The target is the tail terminator from Bacillales.

Target sequence: MDRELAVLIELVNEAYPELATVVNVDDWMAQRFQPPIAFLLTQGVREEGRSLTSYQVVSEAAIVLHYPKVDGIYQPLSVEPLRELLRQRQFSYQGKTSGLSIEIDSSTLRIWRDKKDRTEIAFQFTYNVAVQRAATNKISEFDVEGVRS

Starting minibinder: GLIVNLEFWVRMKKEDTGEVKHLYIPVPNVDVESPHALNDVLMYVMKKVNKAFPRIEQYEEIRERIRQVILRLLNQ

Backbone model:
């Protein structure tokens, strides 16, 4: 169960009630989806202590709105439904199914619409967790290699 | 010749436990001329890395190192 992804799905479904979503990153990378569709992704960034009984999680969200084609012409999907919803909720959102309440950092909101076939949206969000301790990973050794063929 | 396959080998060692994970991340059929290529591949690779170790304290450093590897491969 990924509550972060669940709340992002709820947010996008509320902003775009007729828009399907894809959340499997392998399907998305392999283009196994049919526009119009939204690709949704969350990634954990950091965690901070808030009190003896809670800590704050900071995560990133990415939303890619993939435009449909009609008669060979891409039909742009507007970001305004999302912008309107976020403003109406004062950049807070509570997922009814997920039960997660998130605060969206409007200063991190980026929208990239210079592409013919999609719009990309990114932002950071936070939520509080009532648990014993934060689960972070400090990496002592990191190596990455890549090849192109 | 503008469609390529990218492959990544990532090794990460967790400081407190010494746990080591090796990731093999193939990314086939990348269009190197696509304006989306860098960001898409980065999102894909980072998702795999984050799945292996969630909430990495060095998130931004690791992301930038991976981004530079991708950029180098796309510009070959």
């Amino acid at each position: 169960m990924d509550r972060e992804l669940a709340v992002l799905i709820e947010l996008v479904n509320e902003a775009y009630p007729e828009l399907a979503t894809v959340v499997n990153v392998d399907d998305w990378m392999a283009q196994r989806f049919q526009p119009p569709i939204a690709f949704l992704l969350t990634q954990g960034v950091r965690e901070e202590g808030r009190s003896l009984t809670s800590y704050q999680v900071v995560s990133e969200a990415a939303i890619v709105l993939h435009y449909p084609k009609v008669d060979g012409i891409y039909q742009p999907l507007s970001v305004e439904p999302l912008r309107e919803l976020l403003r109406q909720r004062q950049f807070s959102y509570q997922g009814k199914t997920s039960g997660l309440s998130i605060e969206i950092d409007s200063s991190t909101l980026r929208i990239w619409r210079d592409k013919k076939d999609r719009t990309e949206i990114a932002f950071q969000f936070t939520y509080n967790v009532a648990v014993q301790r934060a689960a972070t990973n400090k990496i002592s050794e990191f190596d990455v290699e890549g090849v192109r063929s | 010749g503008l469609i390529v396959n990218l492959e990544f080998w990532v090794r990460m060692k967790k400081e407190d436990t010494g746990e080591v994970k090796h990731l093999y991340i193939p990314v086939p059929n990348v269009d190197v001329e696509s304006p989306h290529a860098l960001n898409d591949v980065l999102m894909y690779v980072m998702k795999k890395v984050n799945k292996a170790f969630p909430r990495i304290e060095q998130y931004e450093e690791i992301r930038e190192r991976i981004r530079q590897v991708i950029l180098r491969l796309l510009n070959q």

All structures and binding effects here are computed, so read them as plausible estimates rather than measurements.

The first mutant changes binder aspartate 40 to glutamate and glutamine 58 to asparagine. Predicted affinity decreases. Glu40 keeps the salt bridge to target Arg118, but also stays near the like charge of target Glu120. The shorter Asn58 still hydrogen-bonds to the target backbone, while losing its packing against target Lys138 and Ile139. Either substitution could be responsible, and the starting design remains the current lead.

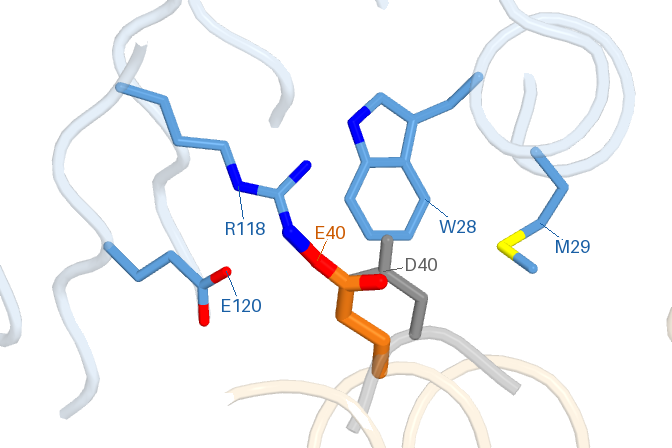
Aspartate 40 to glutamate beside target Trp28, Arg118 and Glu120, with the old side chain gray, the new one orange and the target blue. Dashes in these pictures mark polar contacts in a single prediction; the description keeps to bonds found in a majority of the models.

Changing valine 10 to arginine and tyrosine 59 to leucine makes predicted affinity much lower. Val10 sat against target Phe142 and Val144, and Tyr59 touched target Val45 and hydrogen-bonded to Glu60. The mutant cannot be placed reliably on the target, so its contacts are unknown, though a charge would probably suit that hydrophobic patch poorly.

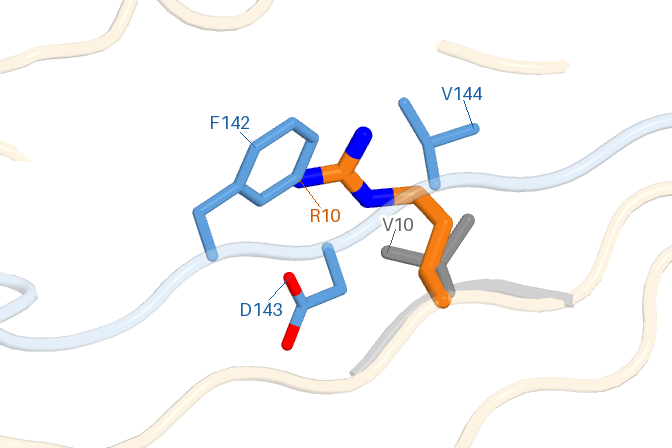
Valine 10 to arginine, overlaid on the earlier pose near target Phe142, Asp143 and Val144.

With histidine 36 to serine and arginine 65 to glutamine, predicted affinity is about the same. Position 36 trades hydrogen bonds with target Asp117 and Arg118 for one with Glu120, plus contact with Trp112. Gln65 still rests on target Phe142 but no longer bonds to its backbone. Gains and losses may cancel, and neither substitution is kept.

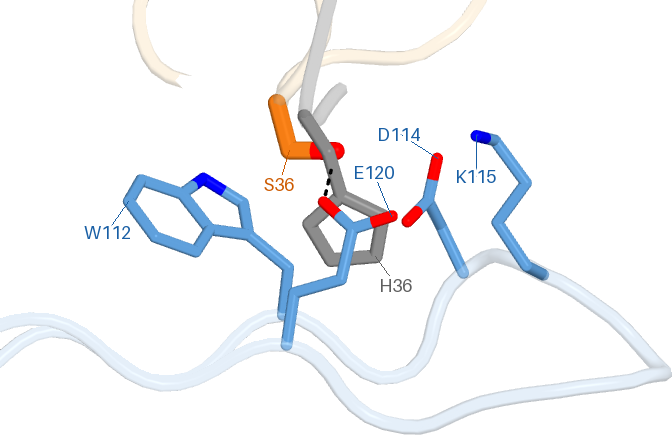
Histidine 36 to serine near target Trp112 and Glu120, with the old binder overlaid on the new pose.

Next come tryptophan 9 to arginine and valine 27 to isoleucine. Predicted affinity increases, making this the current lead. Arg9 gives up packing on target Val147 but preserves its strand's backbone pairing with target Glu145. On the second binder strand, Ile27 meets target Met29 as valine did, perhaps more snugly given its extra carbon. Binder Val32 also picks up target Arg148. The two substitutions cannot be judged separately here.

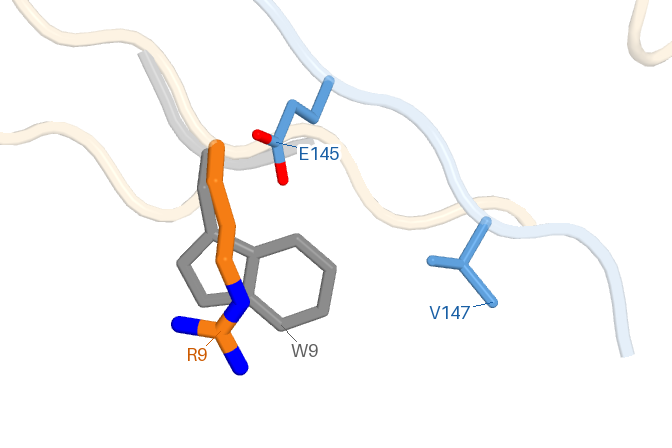
Tryptophan 9 to arginine alongside target Glu145 and Val147.

For valine 32 to glutamine with asparagine 50 to histidine, predicted affinity is lower. In its loop, Gln32 replaces packing against target Arg148 with a hydrogen bond, while binder Leu73 and Leu74 lose contacts with that same arginine. Position 50 only grazes target Gln43 either way, so the disturbance around Arg148 seems the likelier cause.

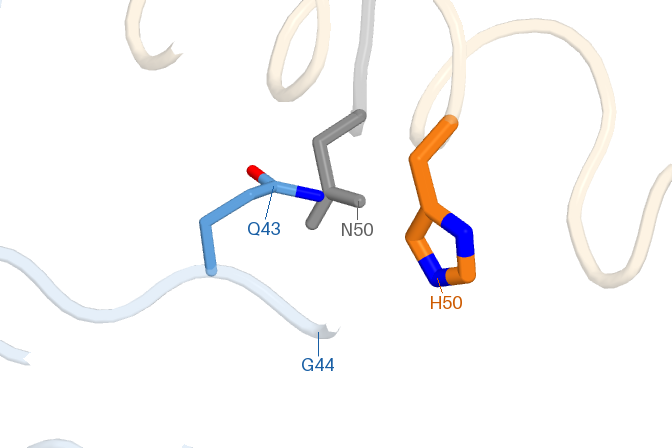
Asparagine 50 to histidine near target Gln43 and Gly44.

Reverting arginine 9 to tryptophan while changing asparagine 39 to serine leaves predicted affinity essentially unchanged. Trp9 regains target Val147, and helix position 39 stays at the fringe, near target Glu120. The tryptophan's packing apparently matters little, and the current lead keeps Arg9.

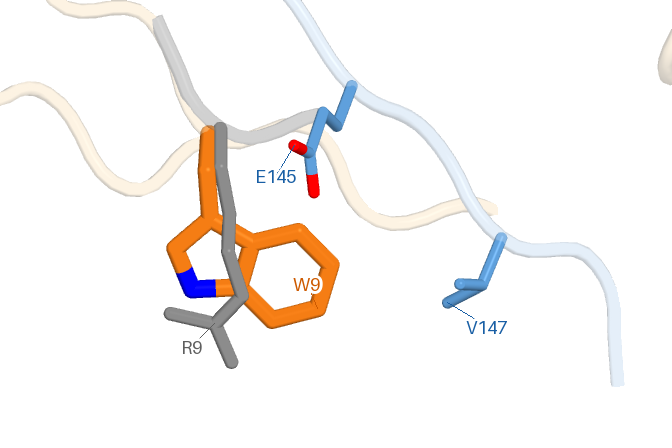
Arginine 9 to tryptophan alongside target Glu145 and Val147.

Another mutant combines arginine 9 to tryptophan, aspartate 40 to glutamate and glutamine 58 to asparagine. Predicted affinity decreases. Trp9 again reaches target Val147, but Glu40 slips off target Trp28, Asn58 sheds its packing, and binder His36 loses its hydrogen bonds to the target. The Glu40 and Asn58 pair again looks unfavorable, though which member matters is unresolved.

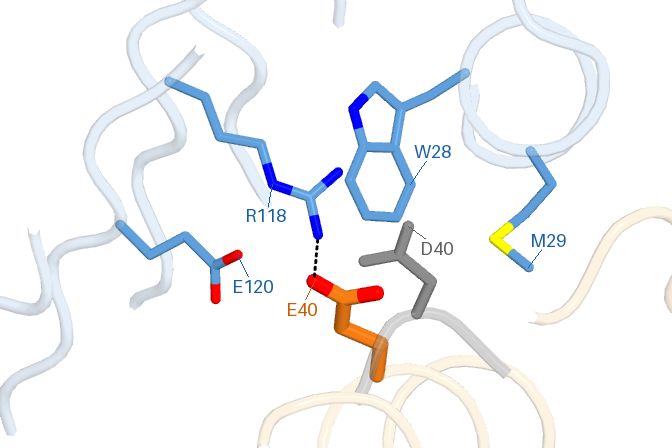
Aspartate 40 to glutamate among target Trp28, Met29, Arg118 and Glu120.

Lysine 13 to alanine plus tyrosine 44 to phenylalanine gives lower predicted affinity. Ala13 maintains the strand's backbone bonds but cannot form the salt bridge to target Glu141. On the first binder helix, Phe44 lacks the hydroxyl that bonded to target Asp26, and it also stops packing steadily on target Val25, Asp26 and Met29. That hydroxyl may hold the ring in place.

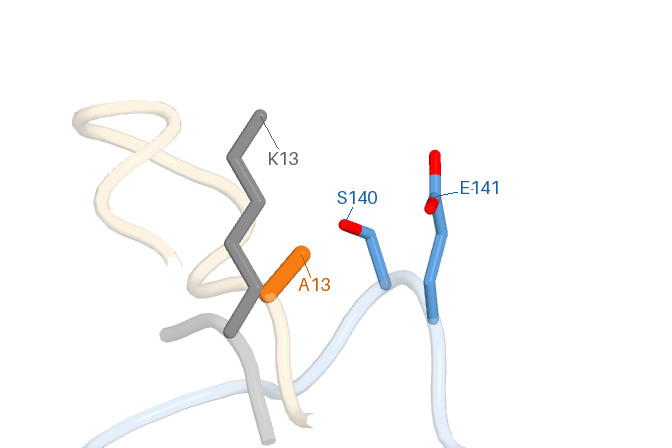
Lysine 13 to alanine next to target Ser140 and Glu141.

Two loop substitutions follow, arginine 55 to tyrosine and glutamine 58 to asparagine. Predicted affinity increases greatly, and both enter the current lead. Arg55 formed a salt bridge with target Glu47. Tyr55 instead lies across target Gly44, Arg46, Glu47 and Val57 and hydrogen-bonds to Glu4, retaining the backbone bond to target Asn137. Asn58 loses packing as before, so the ring's broad contact is the more plausible source of the gain, although it is not tested alone.

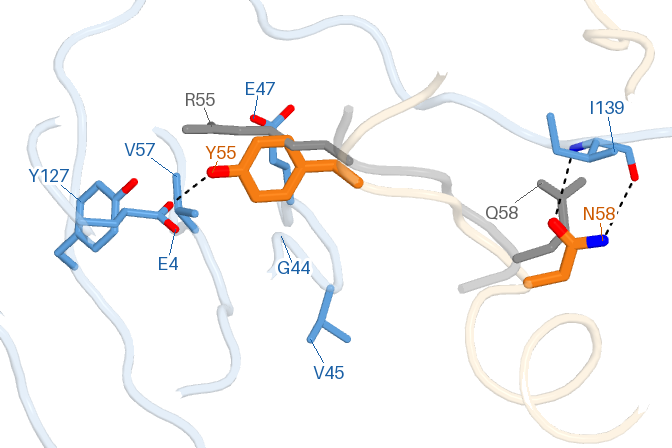
Arginine 55 to tyrosine and glutamine 58 to asparagine, with target Glu4, Gly44, Glu47, Val57 and Ile139.

After histidine 36 to threonine and tyrosine 55 to lysine, predicted affinity is much lower. Thr36 loses the hydrogen bonds to target Asp117 and Arg118. Lys55 gains a salt bridge with target Glu47 but leaves Gly44, Arg46 and Val57, suggesting that a matching charge is a poor replacement for a flat ring.

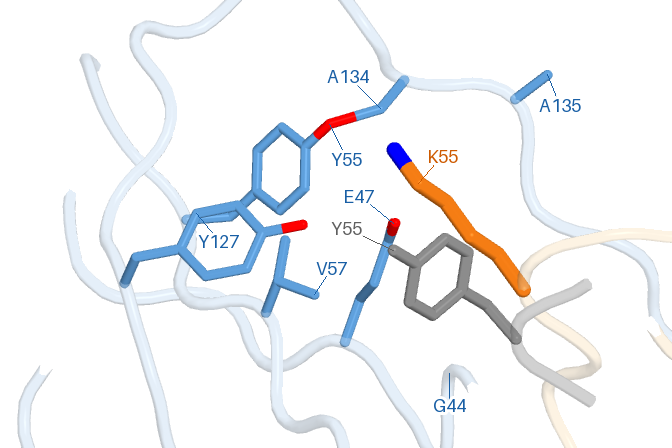
Binder tyrosine 55 to lysine near target Gly44, Glu47 and Val57.

Pairing tyrosine 55 to arginine with arginine 65 to glutamine decreases predicted affinity. Arg55 recovers the salt bridge to target Glu47 at the expense of wider packing, and Gln65 drops the hydrogen bond to target Phe142. Gln65 appeared earlier in a neutral mutant, which points toward the missing tyrosine.

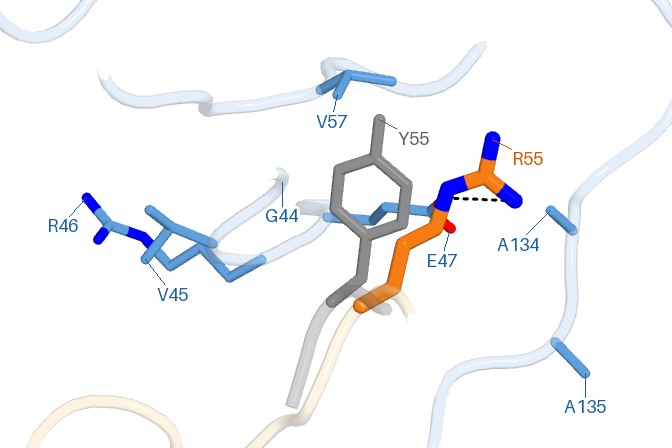
Tyrosine 55 to arginine beside target Gly44, Arg46, Glu47 and Val57.

The mutant carrying phenylalanine 8 to leucine and tyrosine 55 to lysine has far lower predicted affinity. Strand position 8 shifts its contact from target Gly146 to Val144. Lys55 now forms salt bridges with target Glu4 and Glu47, yet even these apparently fail to make up for the ring. Leu8 may share the blame.

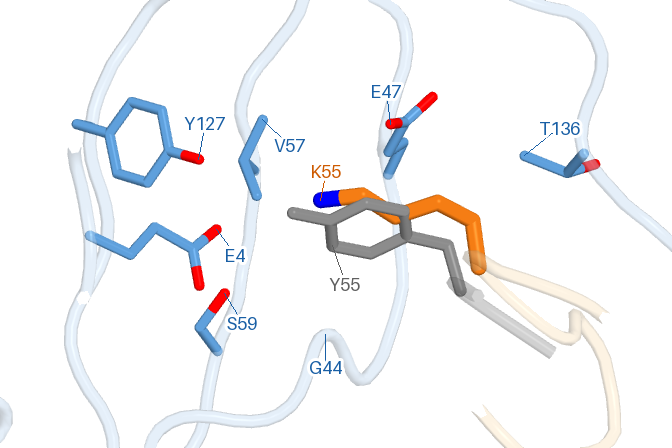
Tyrosine 55 to lysine with target Glu4, Glu47 and Val57.

With histidine 36 to serine, phenylalanine 53 to valine and tyrosine 59 to glutamine, predicted affinity is higher, and all three join the current lead. The local contacts do not explain why. Ser36 only brushes the target, Val53 keeps target Asn137 but loses Ile139, and Gln59 lets go of target Val45 and Glu60. The benefit could be indirect, since binder Tyr55 gains a hydrogen bond to target Glu47 and packing against Ala134.

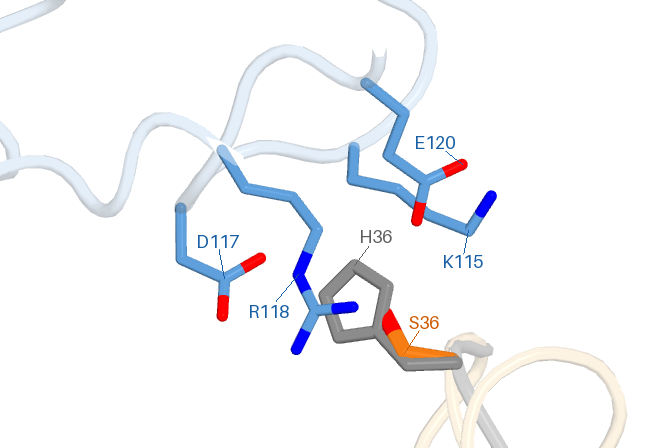
Histidine 36 to serine near target Lys115, Asp117, Arg118 and Glu120.

Phenylalanine 8 to isoleucine, glutamate 15 to asparagine and isoleucine 56 to alanine together decrease predicted affinity sharply. All three retain their target partners, so the contacts offer little explanation. Alanine presumably covers much less of target Ile139, and binder Val10 loses target Val144, perhaps reflecting looser hydrophobic packing.

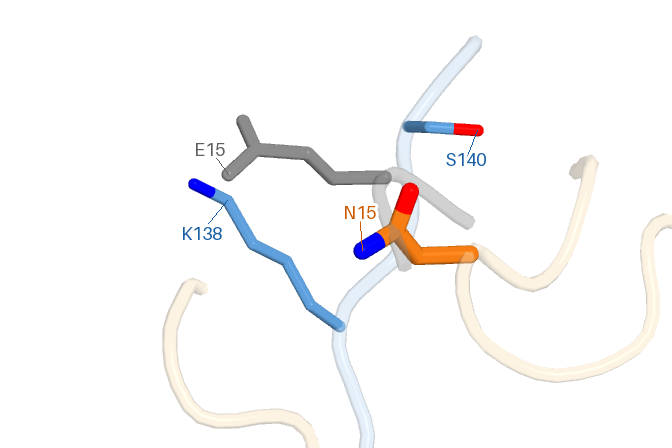
Glutamate 15 to asparagine beside target Lys138 and Ser140.

Next are isoleucine 56 to valine and glutamine 76 to arginine. Predicted affinity is lower. Val56 still touches target Ile139, with one carbon fewer. At the binder's C-terminus, Gln76 lay against target Arg148, whereas Arg76 finds no stable partner, possibly through charge repulsion. Binder Val32 and Leu74 lose their hold on Arg148 too.

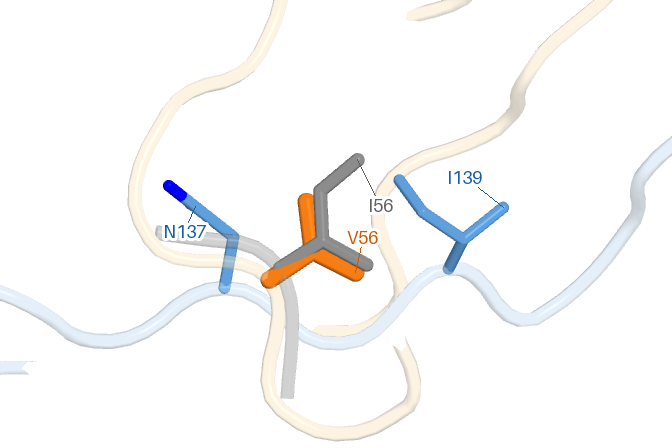
Isoleucine 56 to valine next to target Asn137 and Ile139.

Changing lysine 47 to tyrosine and tyrosine 55 to arginine brings a large decrease in predicted affinity. From the first helix, Lys47 touched target Val25 and Leu41 and bonded to the backbone of Thr42, while Tyr47 keeps only Val25. Arg55 pairs with target Glu47, but gives up the ring's packing along that strand and approaches the like charge of target Arg133.

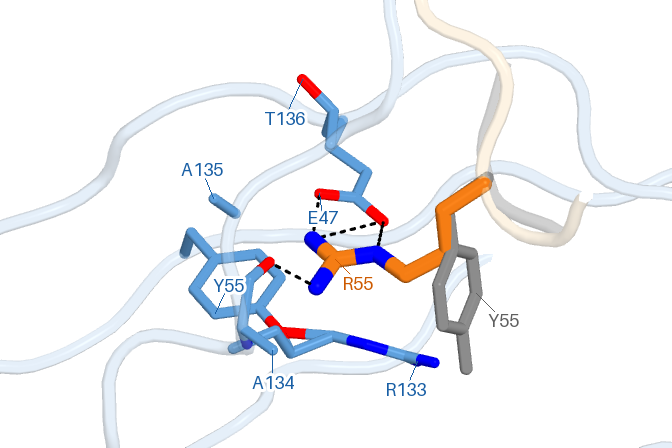
Binder tyrosine 55 to arginine near target Glu47, Arg133 and Ala134, with the old binder overlaid on the new pose.

For valine 10 to isoleucine with tyrosine 55 to arginine, predicted affinity is far lower. Arg55 makes the same exchange, again near target Arg133. Ile10 keeps target Phe142 and Val144, but binder Ile66 loses Val144, so crowding may add to the cost.

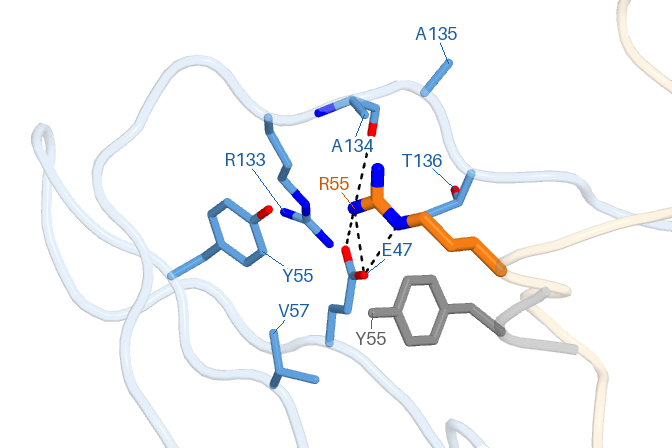
Binder tyrosine 55 to arginine among target Glu47, Arg133, Ala134 and Thr136.

A mutant with asparagine 5 to tyrosine, glutamate 7 to methionine and tyrosine 55 to glutamate shows much lower predicted affinity. Both strand substitutions preserve backbone pairing, and Met7 adds contact with target Val147. Glu55 retains only its backbone bond to target Asn137. Lost packing and repulsion from target Glu47 are likely contributors.

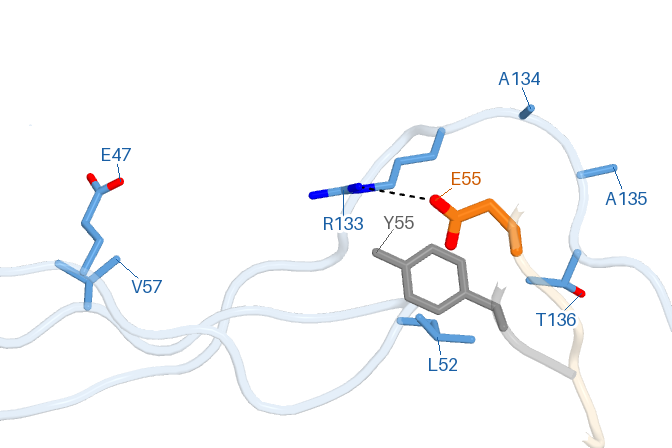
Tyrosine 55 to glutamate near target Glu47, Val57 and Ala134.

With glutamate 7 to isoleucine and leucine 73 to asparagine, predicted affinity decreases steeply. Ile7 keeps the backbone bond to target Val147. On the second helix, Leu73 spanned target Gly146, Val147 and Arg148, whereas Asn73 packs only against the glycine and adds a hydrogen bond to the Arg148 backbone. That bond probably cannot repay the lost nonpolar contact.

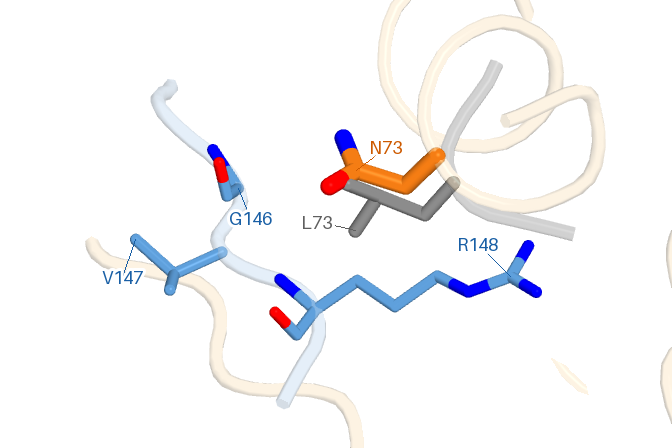
Leucine 73 to asparagine beside target Gly146, Val147 and Arg148.

The best design overall carries Arg9, Ile27, Ser36, Val53, Tyr55, Asn58 and Gln59, and its predicted affinity is much higher than that of the starting design.

Final sequence: GLIVNLEFRVRMKKEDTGEVKHLYIPIPNVDVESPSALNDVLMYVMKKVNKAVPYIENQEEIRERIRQVILRLLNQ

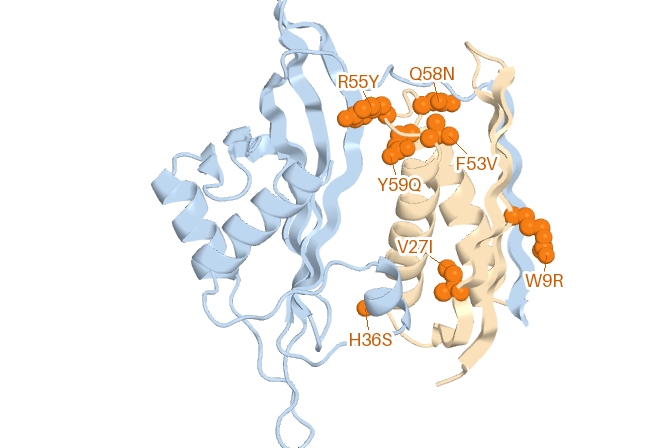
The final complex, with the target pale blue, the binder pale orange and the substituted side chains as orange spheres.

The predictions favor a binder whose first strand and following loop, from residue 5 to 15, pair with the backbone of the target's C-terminal stretch. Hydrophobic side chains line that stretch: binder Val10, Met12, Ile56, Ile62 and Ile66 cover target Ile139, Phe142 and Val144, while binder Val32 and Leu73 meet target Arg148. The clearest preference is for tyrosine at binder position 55, lying across target Gly44 to Glu47. On the first helix, the modelled interface favors keeping Asp40, Tyr44 and Lys47, each of which combines packing with a polar bond. Positions 9 and 36 appear more tolerant.

Since every mutant carries several substitutions, advice on single positions is inferred. Within that limit, the predictions argue against a charged residue at binder position 55, arginine at 10, smaller side chains at 56, and polar replacements at 32 and 73 or added positive charge near target Arg148.